The target was an N-acetyltransferase from Pantoea.

Target sequence: MEIKIGHIEDRQTEEYIIQQLWQHNSRFADVNMKPLNVILYDDEQHIQGGLLAHTWFGTLDIHYLWIDEAHRKHGTGRELMQKAEEEARRRGCHMAVVDTLSFQARGFYEKLGYRVYGEQDGYAQRFARYYLAKRL

Starting nanobody, numbered sequentially along the chain: EVQLVESGGRLVRTGGSLRLSCAASGSIPIILIMGWFRQAPGKEREVVALIMVVFGIFWHADFVKGRFTISRDNAKNTVYLQMNSLKPEDTAVYYCAAYSAATIAVYWGQGTQVTVSS

Predicted starting complex, target first:
């Protein structure tokens, strides 16, 4: 056996490890981990925003939400979140979760009906990580 | 170190009742889900009941619906499994488990033996 330290991003290795972790945890429940991505395209098929998530364990687990700067004040983030929540409900999910280091993003999620259920301090000695959840 | 402690497992007769409890330590950060699992000899560990701690949403496996009830005491950070109408098939080691959103890991208790006799 050999231990190697990696210094560059390796998506295949990361995905393999994540899959093994969720397979280990699937004995936990009948976990059906499936990707759920909501992508906004312009008329020329350029990505203007996206939401990357998975559904598992009756939960929508949102990992990333990005909106191009030109669209941030037009309700686009709300629309992507609503689309993700709608698909998650269709899959039988009853809860959505998200975490963020941004106080401003916390307010965005709270306006969408998410509430903070946990907070971890100490990131860069100045920031908290907010853990938010919404009943679907 | 183990941060979950189960109690309440014992020998009971068919048709009897039993209440299991599990105390979760504050050293497990940001617990999102707690639950009960069981493992009979020669079988795989299987989920019995789960509770999503934020909203108190719970789920029970079909083989225990109507007989077992999961609940949680928010003030004591304790989860319970009320087991009624027990059958010999319920004989197993029962494990408490907690899933942390912060560590992305499942924490297990040591297990408590439940034995249901004829």
């Amino acid at each position: 056996m050999e231990i190697k330290i990696g210094h560059i991003e390796d998506r295949q290795t990361e995905e393999y490890i994540i899959q093994q972790l969720w397979q280990h945890n699937s004995r936990f429940a009948d976990v059906n981990m499936k990707p759920l991505n909501v992508i906004l395209y312009d008329d020329e098929q350029h990505i203007q925003g996206g939401l990357l998530a998975h559904t598992w364990f009756g939960t929508l687990d949102i990992h990333y939400l990005w909106i191009d700067e030109a669209h941030r004040k037009h309700g686009t983030g709300r629309e992507l979140m609503q689309k993700a929540e709608e698909e998650a409900r269709r899959r039988g999910c009853h809860m959505a979760v998200v975490d963020t280091l941004s106080f401003q993003a916390r307010g965005f999620y709270e306006k969408l009906g998410y509430r903070v259920y946990g907070e971890q301090d100490g990131y860069a000695q100045r920031f908290a990580r907010y853990y938010l959840a919404k009943r679907l | 170190e183990v941060q979950l402690v189960e109690s309440g497992g014992r020998l009971v007769r068919t048709g009897g009742s039993l209440r299991l409890s599990c105390a979760a330590s504050g050293s497990i950060p940001i617990i999102l889900i707690m639950g009960w699992f069981r493992q009979a000899p020669g079988k795989e560990r299987e989920v019995v009941a789960l509770i999503m701690v934020v909203f108190g949403i719970f789920w029970h496996a079909d083989f225990v619906k109507g007989r077992f009830t999961i609940s949680r005491d928010n003030a004591k950070n304790t989860v319970y499994l009320q087991m009624n109408s027990l059958k010999p098939e319920d004989t197993a080691v029962y494990y408490c488990a907690a899933y942390s959103a912060a560590t992305i890991a499942v924490y297990w208790g040591q297990g408590t033996q439940v034995t249901v006799s004829s």

All structures and binding effects described here were computed, and none were measured.

## Variant 1: position 99

The first variant had arginine in place of Tyr99, a CDR3 residue that lay against the target's Trp22 and Trp56. Computed binding went down, so the starting design remained the template for the next swap. The variant could not be placed reliably on the target. An aromatic ring probably suited these tryptophans better than a flexible, charged chain did.

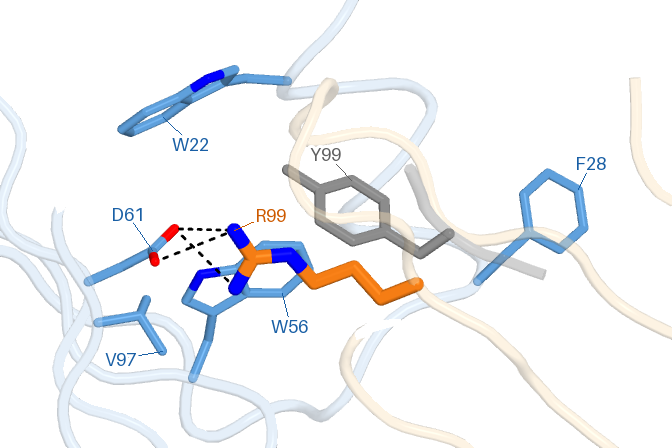
Arginine in place of Tyr99 near target Trp22 and Trp56, with the old side chain gray, the new one orange and target residues blue. The close-ups each come from a single predicted structure, whose polar contacts are dashed; the discussion ignores those that don't recur across predictions.

## Variant 2: position 54

CDR2 received proline in place of Val54, which touched target Tyr117 and Ala133 and made a backbone hydrogen bond to target Arg115. This was a better predicted binder and became the template. Proline kept the packing and added target Met95, although the hydrogen bond and some contacts elsewhere dropped out. Its compact ring may have steadied the loop against the target's strands.

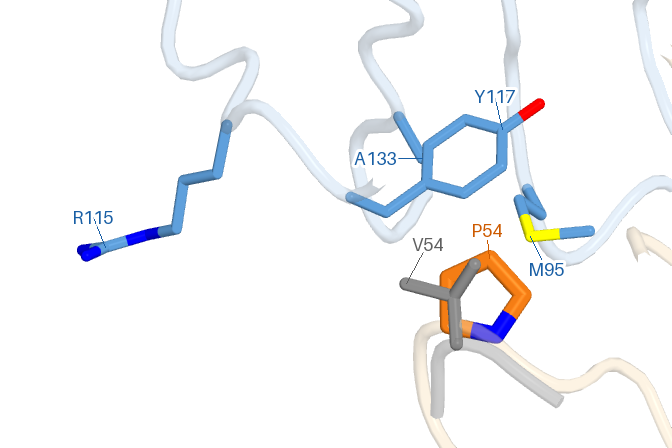
Proline in place of Val54, with target Met95, Arg115, Tyr117 and Ala133.

## Variant 3: position 55

Next came tyrosine in place of Phe55, whose ring reached from CDR2 to target Met95, Ala133, Lys134 and Arg135. The swap was predicted to be neutral and was not kept. Tyrosine preserved those contacts and hydrogen-bonded to the target's Arg115 and Ala133 backbone. These bonds may only have repaid the cost of taking the hydroxyl out of water.

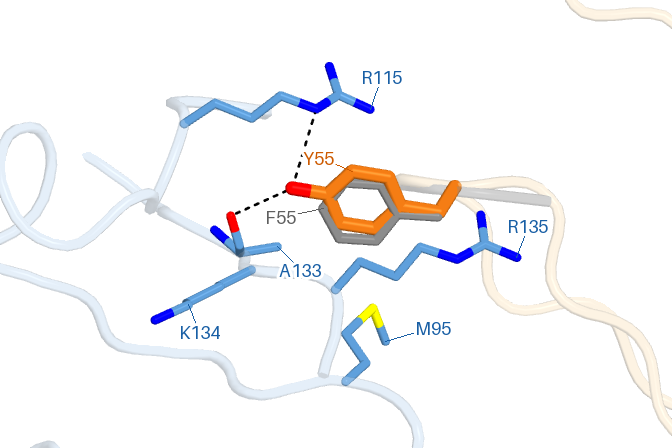
Tyrosine in place of Phe55, with target Met95, Arg115, Ala133, Lys134 and Arg135.

## Variant 4: positions 31 and 50

This variant combined serine in place of Ile31 (CDR1) with tyrosine in place of Leu50 (CDR2). Ile31 grazed target Tyr117, while Leu50 rested on target Phe57. Computed binding went down sharply, and the template stood. No dependable bound structure emerged. Tyrosine may have crowded Phe57, but neither swap was tested alone.

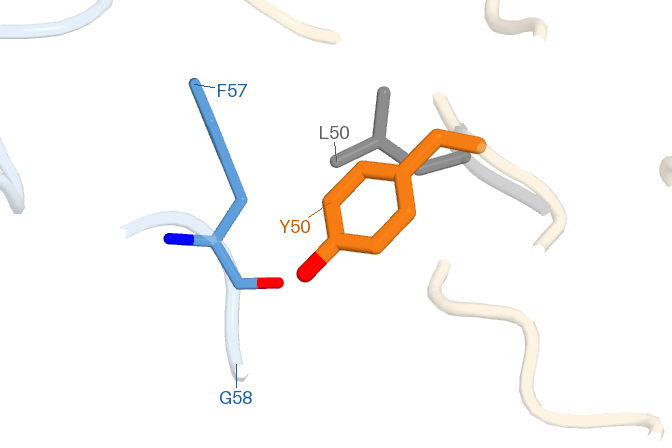
Tyrosine in place of Leu50, laid onto the template's pose beside target Phe57 and Gly58.

## Variant 5: position 30

CDR1 took arginine in place of Ile30, which lay along target residues Tyr117 to Gln120 and against Tyr131. The swap was expected to hurt badly and was dropped. The binder's position became uncertain. Despite the acidic target Glu119 nearby, this patch seemed to prefer a compact hydrophobic side chain.

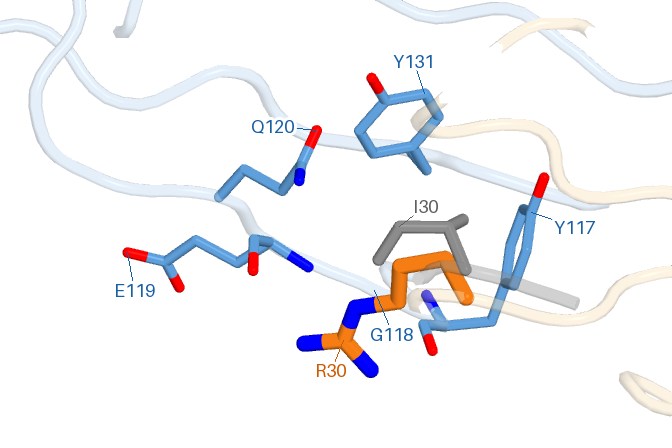
Arginine in place of Ile30, laid onto the template's pose near target Tyr117, Glu119 and Tyr131.

## Variant 6: position 54

Here CDR2 had phenylalanine in place of Pro54, which sat against target Met95, Tyr117 and Ala133. It was a far poorer predicted binder, so proline stayed. There was no trustworthy complex to inspect, but a site that accepted valine and proline may have lacked room for a large aromatic ring.

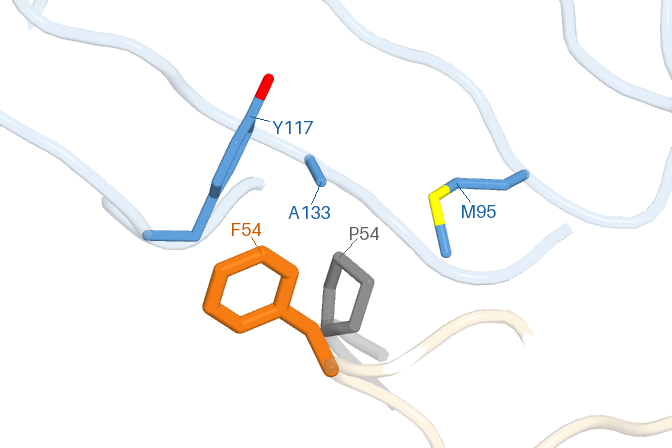
Phenylalanine in place of Pro54, with target Met95, Tyr117 and Ala133.

## Variant 7: positions 101 and 105

CDR3 received serine in place of both Ala101, which touched target Tyr131, and Ala105, which only brushed target Asn25. Computed binding hardly moved, and neither swap was kept. Ser101 still met Tyr131 and hydrogen-bonded to target Tyr117, while Ser105 had no lasting target contact. Small polar side chains appeared to be tolerated, at least together.

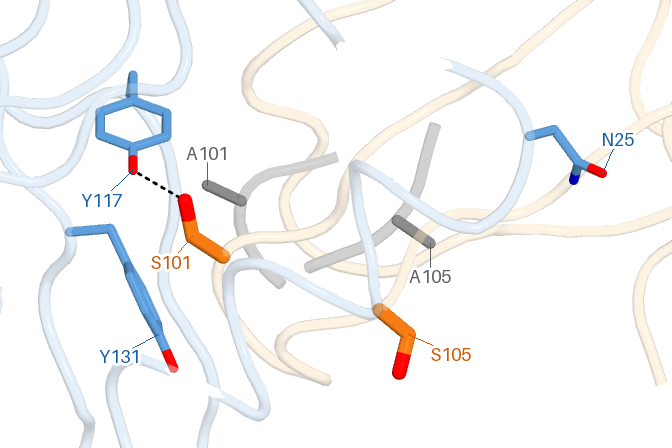
Serine in place of Ala101 and Ala105, with target Asn25, Tyr117 and Tyr131.

## Variant 8: position 105

This swap put proline in place of Ala105, the CDR3 residue that skimmed target Asn25. It was predicted to diminish binding greatly and was discarded. No reliable binding arrangement was found. So marginal a contact could hardly explain the loss; proline, unlike alanine or serine, lacks a backbone NH and may have distorted the loop.

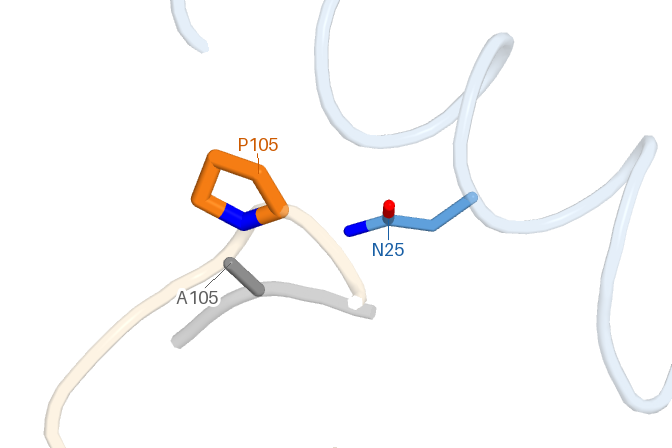
Proline in place of Ala105, beside target Asn25.

## Variant 9: positions 33 and 104

The binder carried phenylalanine in place of Ile33 (CDR1) and arginine in place of Ile104 (CDR3). Ile33 had touched target Trp56, and the Ile104 backbone had hydrogen-bonded to target Asn25. Computed binding went up, and both swaps entered the template. Phe33 nestled among target Phe28, Trp56, Phe57 and Thr59, while Arg104 formed a salt bridge with target Asp99. Fuller aromatic packing, the charge pair or both could have been responsible.

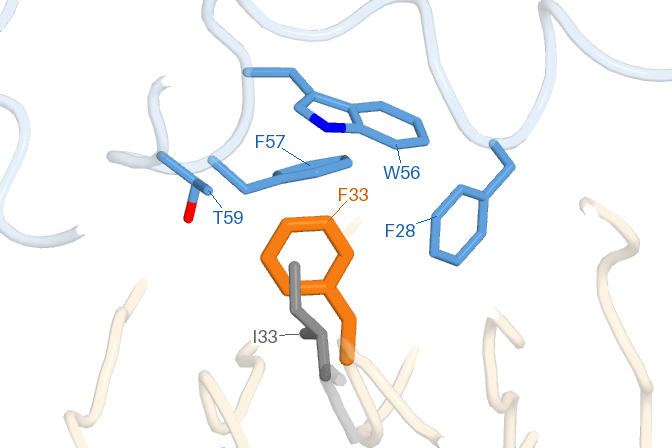
Phenylalanine in place of Ile33, with target Phe28, Trp56, Phe57 and Thr59.

## Variant 10: positions 33 and 99

Tyrosine in place of Phe33 was paired with arginine in place of Tyr99. Both old rings touched target Phe28 and Trp56, and Phe33 also reached Phe57 and Thr59. The pair was predicted to be deleterious and was not carried forward. Tyr33 retained only Trp56, while Arg99 met target Trp22 and hydrogen-bonded to target Ser26. Thinner aromatic packing was a likely cause. Arginine had already been unfavorable alone, leaving the effect of Tyr33 unresolved.

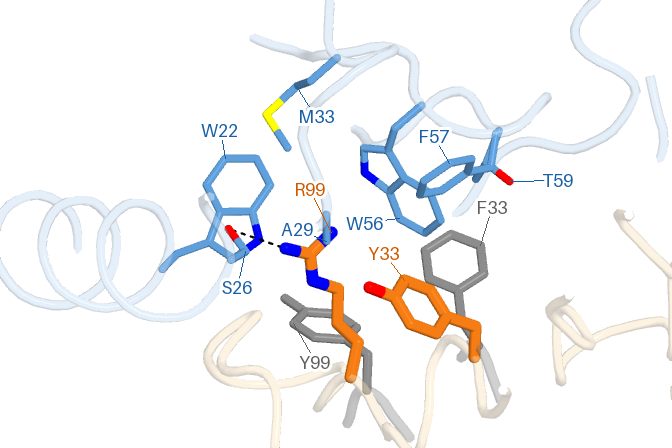
Tyrosine in place of Phe33 and arginine in place of Tyr99, with target Trp22, Ser26, Trp56 and Phe57.

## Variant 11: position 52

CDR2 took leucine in place of Met52, which leaned on target Met95. The swap was predicted to boost binding and joined the template. Leucine touched target His94 as well as Met95. Being less flexible than methionine, it may have settled into this spot at a lower cost.

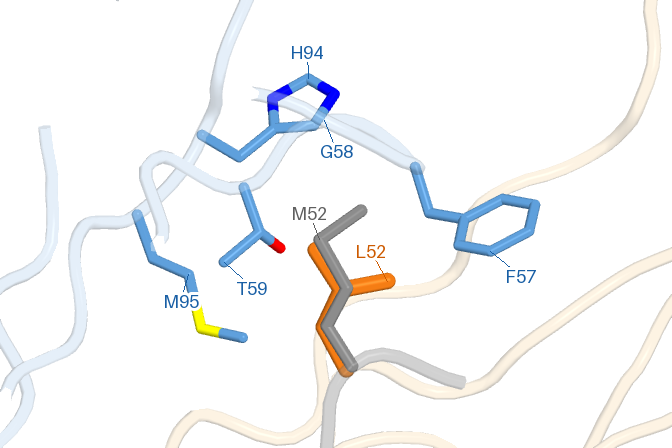
Leucine in place of Met52, with target Phe57, His94 and Met95.

## Variant 12: position 55

This variant had glutamine in place of Phe55, which covered target Met95, Arg115, Ala133, Lys134 and Arg135. It was a poorer predicted binder, so phenylalanine remained. Glutamine lost Arg115 but kept the other partners and made a backbone hydrogen bond to Arg135. The patch probably favored the broad, flat ring shared by phenylalanine and tyrosine.

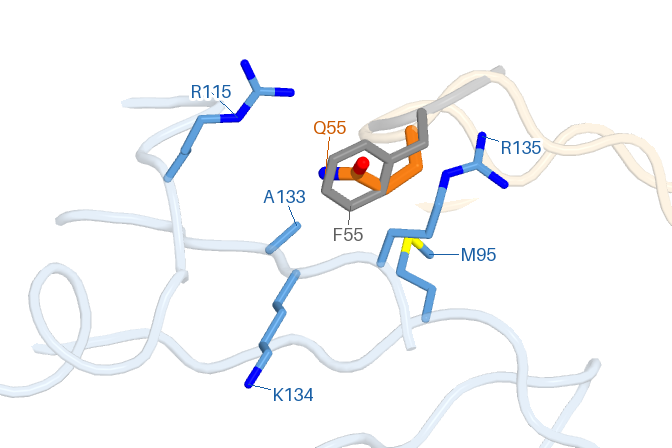
Glutamine in place of Phe55, with target Met95, Arg115, Ala133, Lys134 and Arg135.

## Variant 13: position 52

Tyrosine was tried in place of Leu52, the CDR2 neighbor of target His94 and Met95. The swap was expected to hurt, and the template was unchanged. Tyrosine kept both partners, touched target Phe57 and hydrogen-bonded to its backbone. However, binder Val47 and Trp59 lost Phe57, and binder Phe33 lost target Thr59, suggesting that the larger ring pushed the surfaces apart.

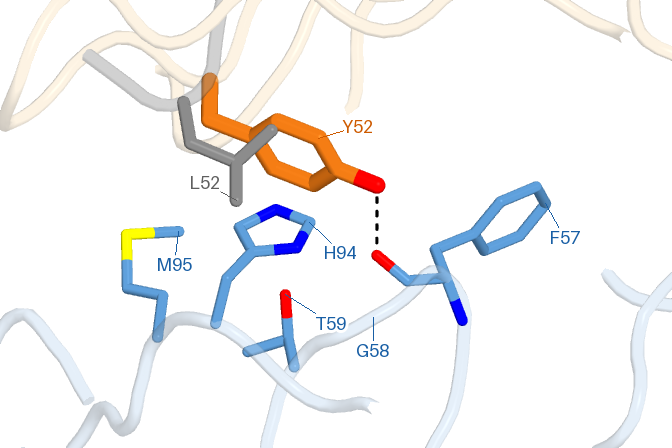
Tyrosine in place of Leu52, with target Phe57, Thr59, His94 and Met95.

## Variant 14: position 52

At the same site against target His94 and Met95, the binder received isoleucine in place of Leu52. Computed binding went down steeply, and leucine was retained. Isoleucine touched the same residues; elsewhere, binder Ile57 gained target Met95 and binder Val106 lost target Phe28. These contacts did not explain so large a drop, though branching next to the backbone may have fitted poorly.

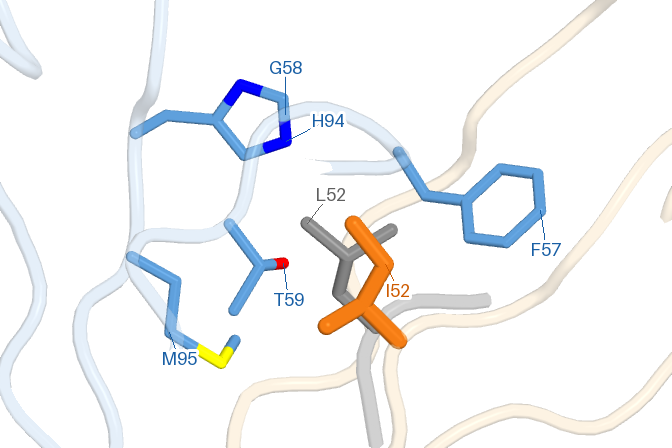
Isoleucine in place of Leu52, with target Phe57, His94 and Met95.

## Variant 15: positions 29 and 50

Glycine in place of Pro29 (CDR1) came with valine in place of Leu50 (CDR2). Pro29 only just reached target Gln120, and Leu50 bore on target Phe57. The result was a much poorer predicted binder and was set aside. Gly29 found no stable partner, and Val50 still touched Phe57. Binder Arg104 gained a hydrogen bond to target His63, but binder Phe33, Leu52 and Trp59 each lost some packing. A looser CDR1, the shorter valine or both may have been the cause.

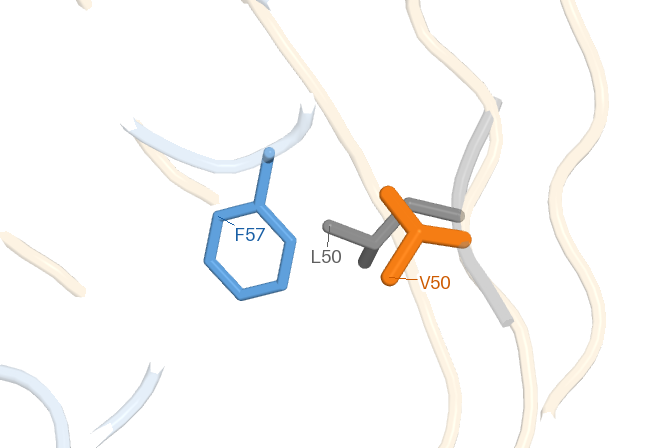
Valine in place of Leu50, beside target Phe57.

## Variant 16: position 55

CDR2 received aspartate in place of Phe55, the ring spanning target Met95, Arg115 and Ala133 to Arg135. The swap was predicted to be strongly deleterious and was not kept. Aspartate formed a salt bridge with Arg135 but gave up the ring's packing, and binder Pro54 parted from Met95. A charge pair apparently could not replace that buried surface, even with new CDR3 hydrogen bonds elsewhere.

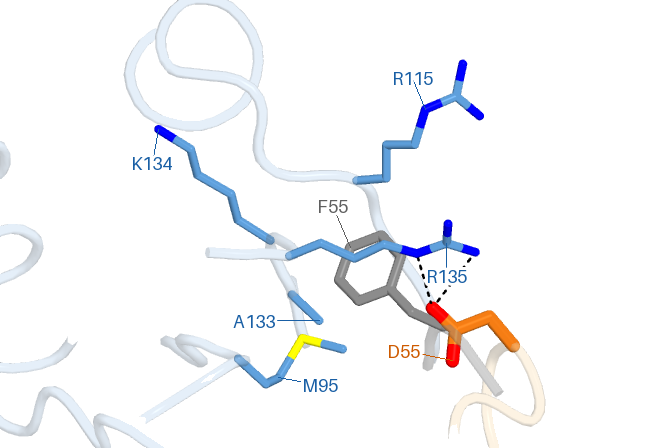
Aspartate in place of Phe55, with target Met95, Arg115, Ala133, Lys134 and Arg135.

## What the predictions favored

Variant 11 was the best design overall and a far better predicted binder than the start. It carried phenylalanine in place of Ile33, leucine in place of Met52, proline in place of Val54 and arginine in place of Ile104, and its interface was modelled with confidence.

Final sequence: EVQLVESGGRLVRTGGSLRLSCAASGSIPIILFMGWFRQAPGKEREVVALILVPFGIFWHADFVKGRFTISRDNAKNTVYLQMNSLKPEDTAVYYCAAYSAATRAVYWGQGTQVTVSS

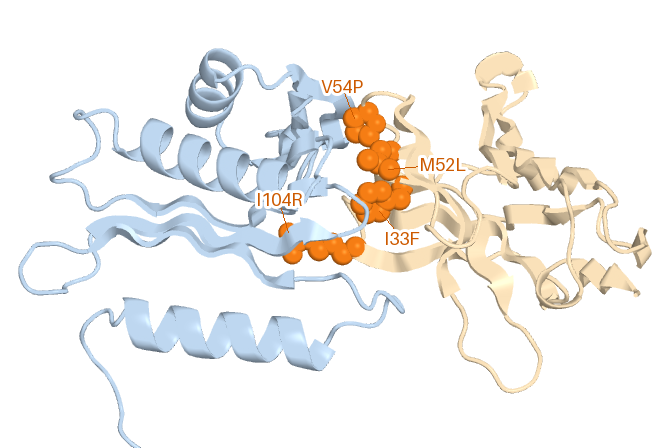
The whole final complex, with the target pale blue, the binder pale orange and side chains that differ from the start as orange spheres.

The predictions favored hydrophobic and aromatic cover for the target's aromatic residues. Binder Phe33 and Tyr99 met target Trp56; binder Phe33, Val47, Leu50 and Trp59 surrounded target Phe57; and binder Phe37, Val106 and Trp108 held target Phe28. Arg104 was favored only in combination with Phe33, and its salt bridge was not among the final design's main contacts.

Around the target's Met95, Tyr117 and Ala133, the preferred binder residues were leucine at 52, compact proline at 54 and an aromatic ring at 55. Hydrophobic Ile30 and Leu32 of the binder extended this cover to target Tyr131 and Val97.

The predictions argued against arginine at binder position 30 or 99, tyrosine or isoleucine at 52, a large ring at 54, glutamine or aspartate at 55, and proline at 105. Replacing binder Leu50 also fared badly, though only in paired swaps. Added hydrogen bonds or salt bridges did not improve computed binding when close packing was given up for them.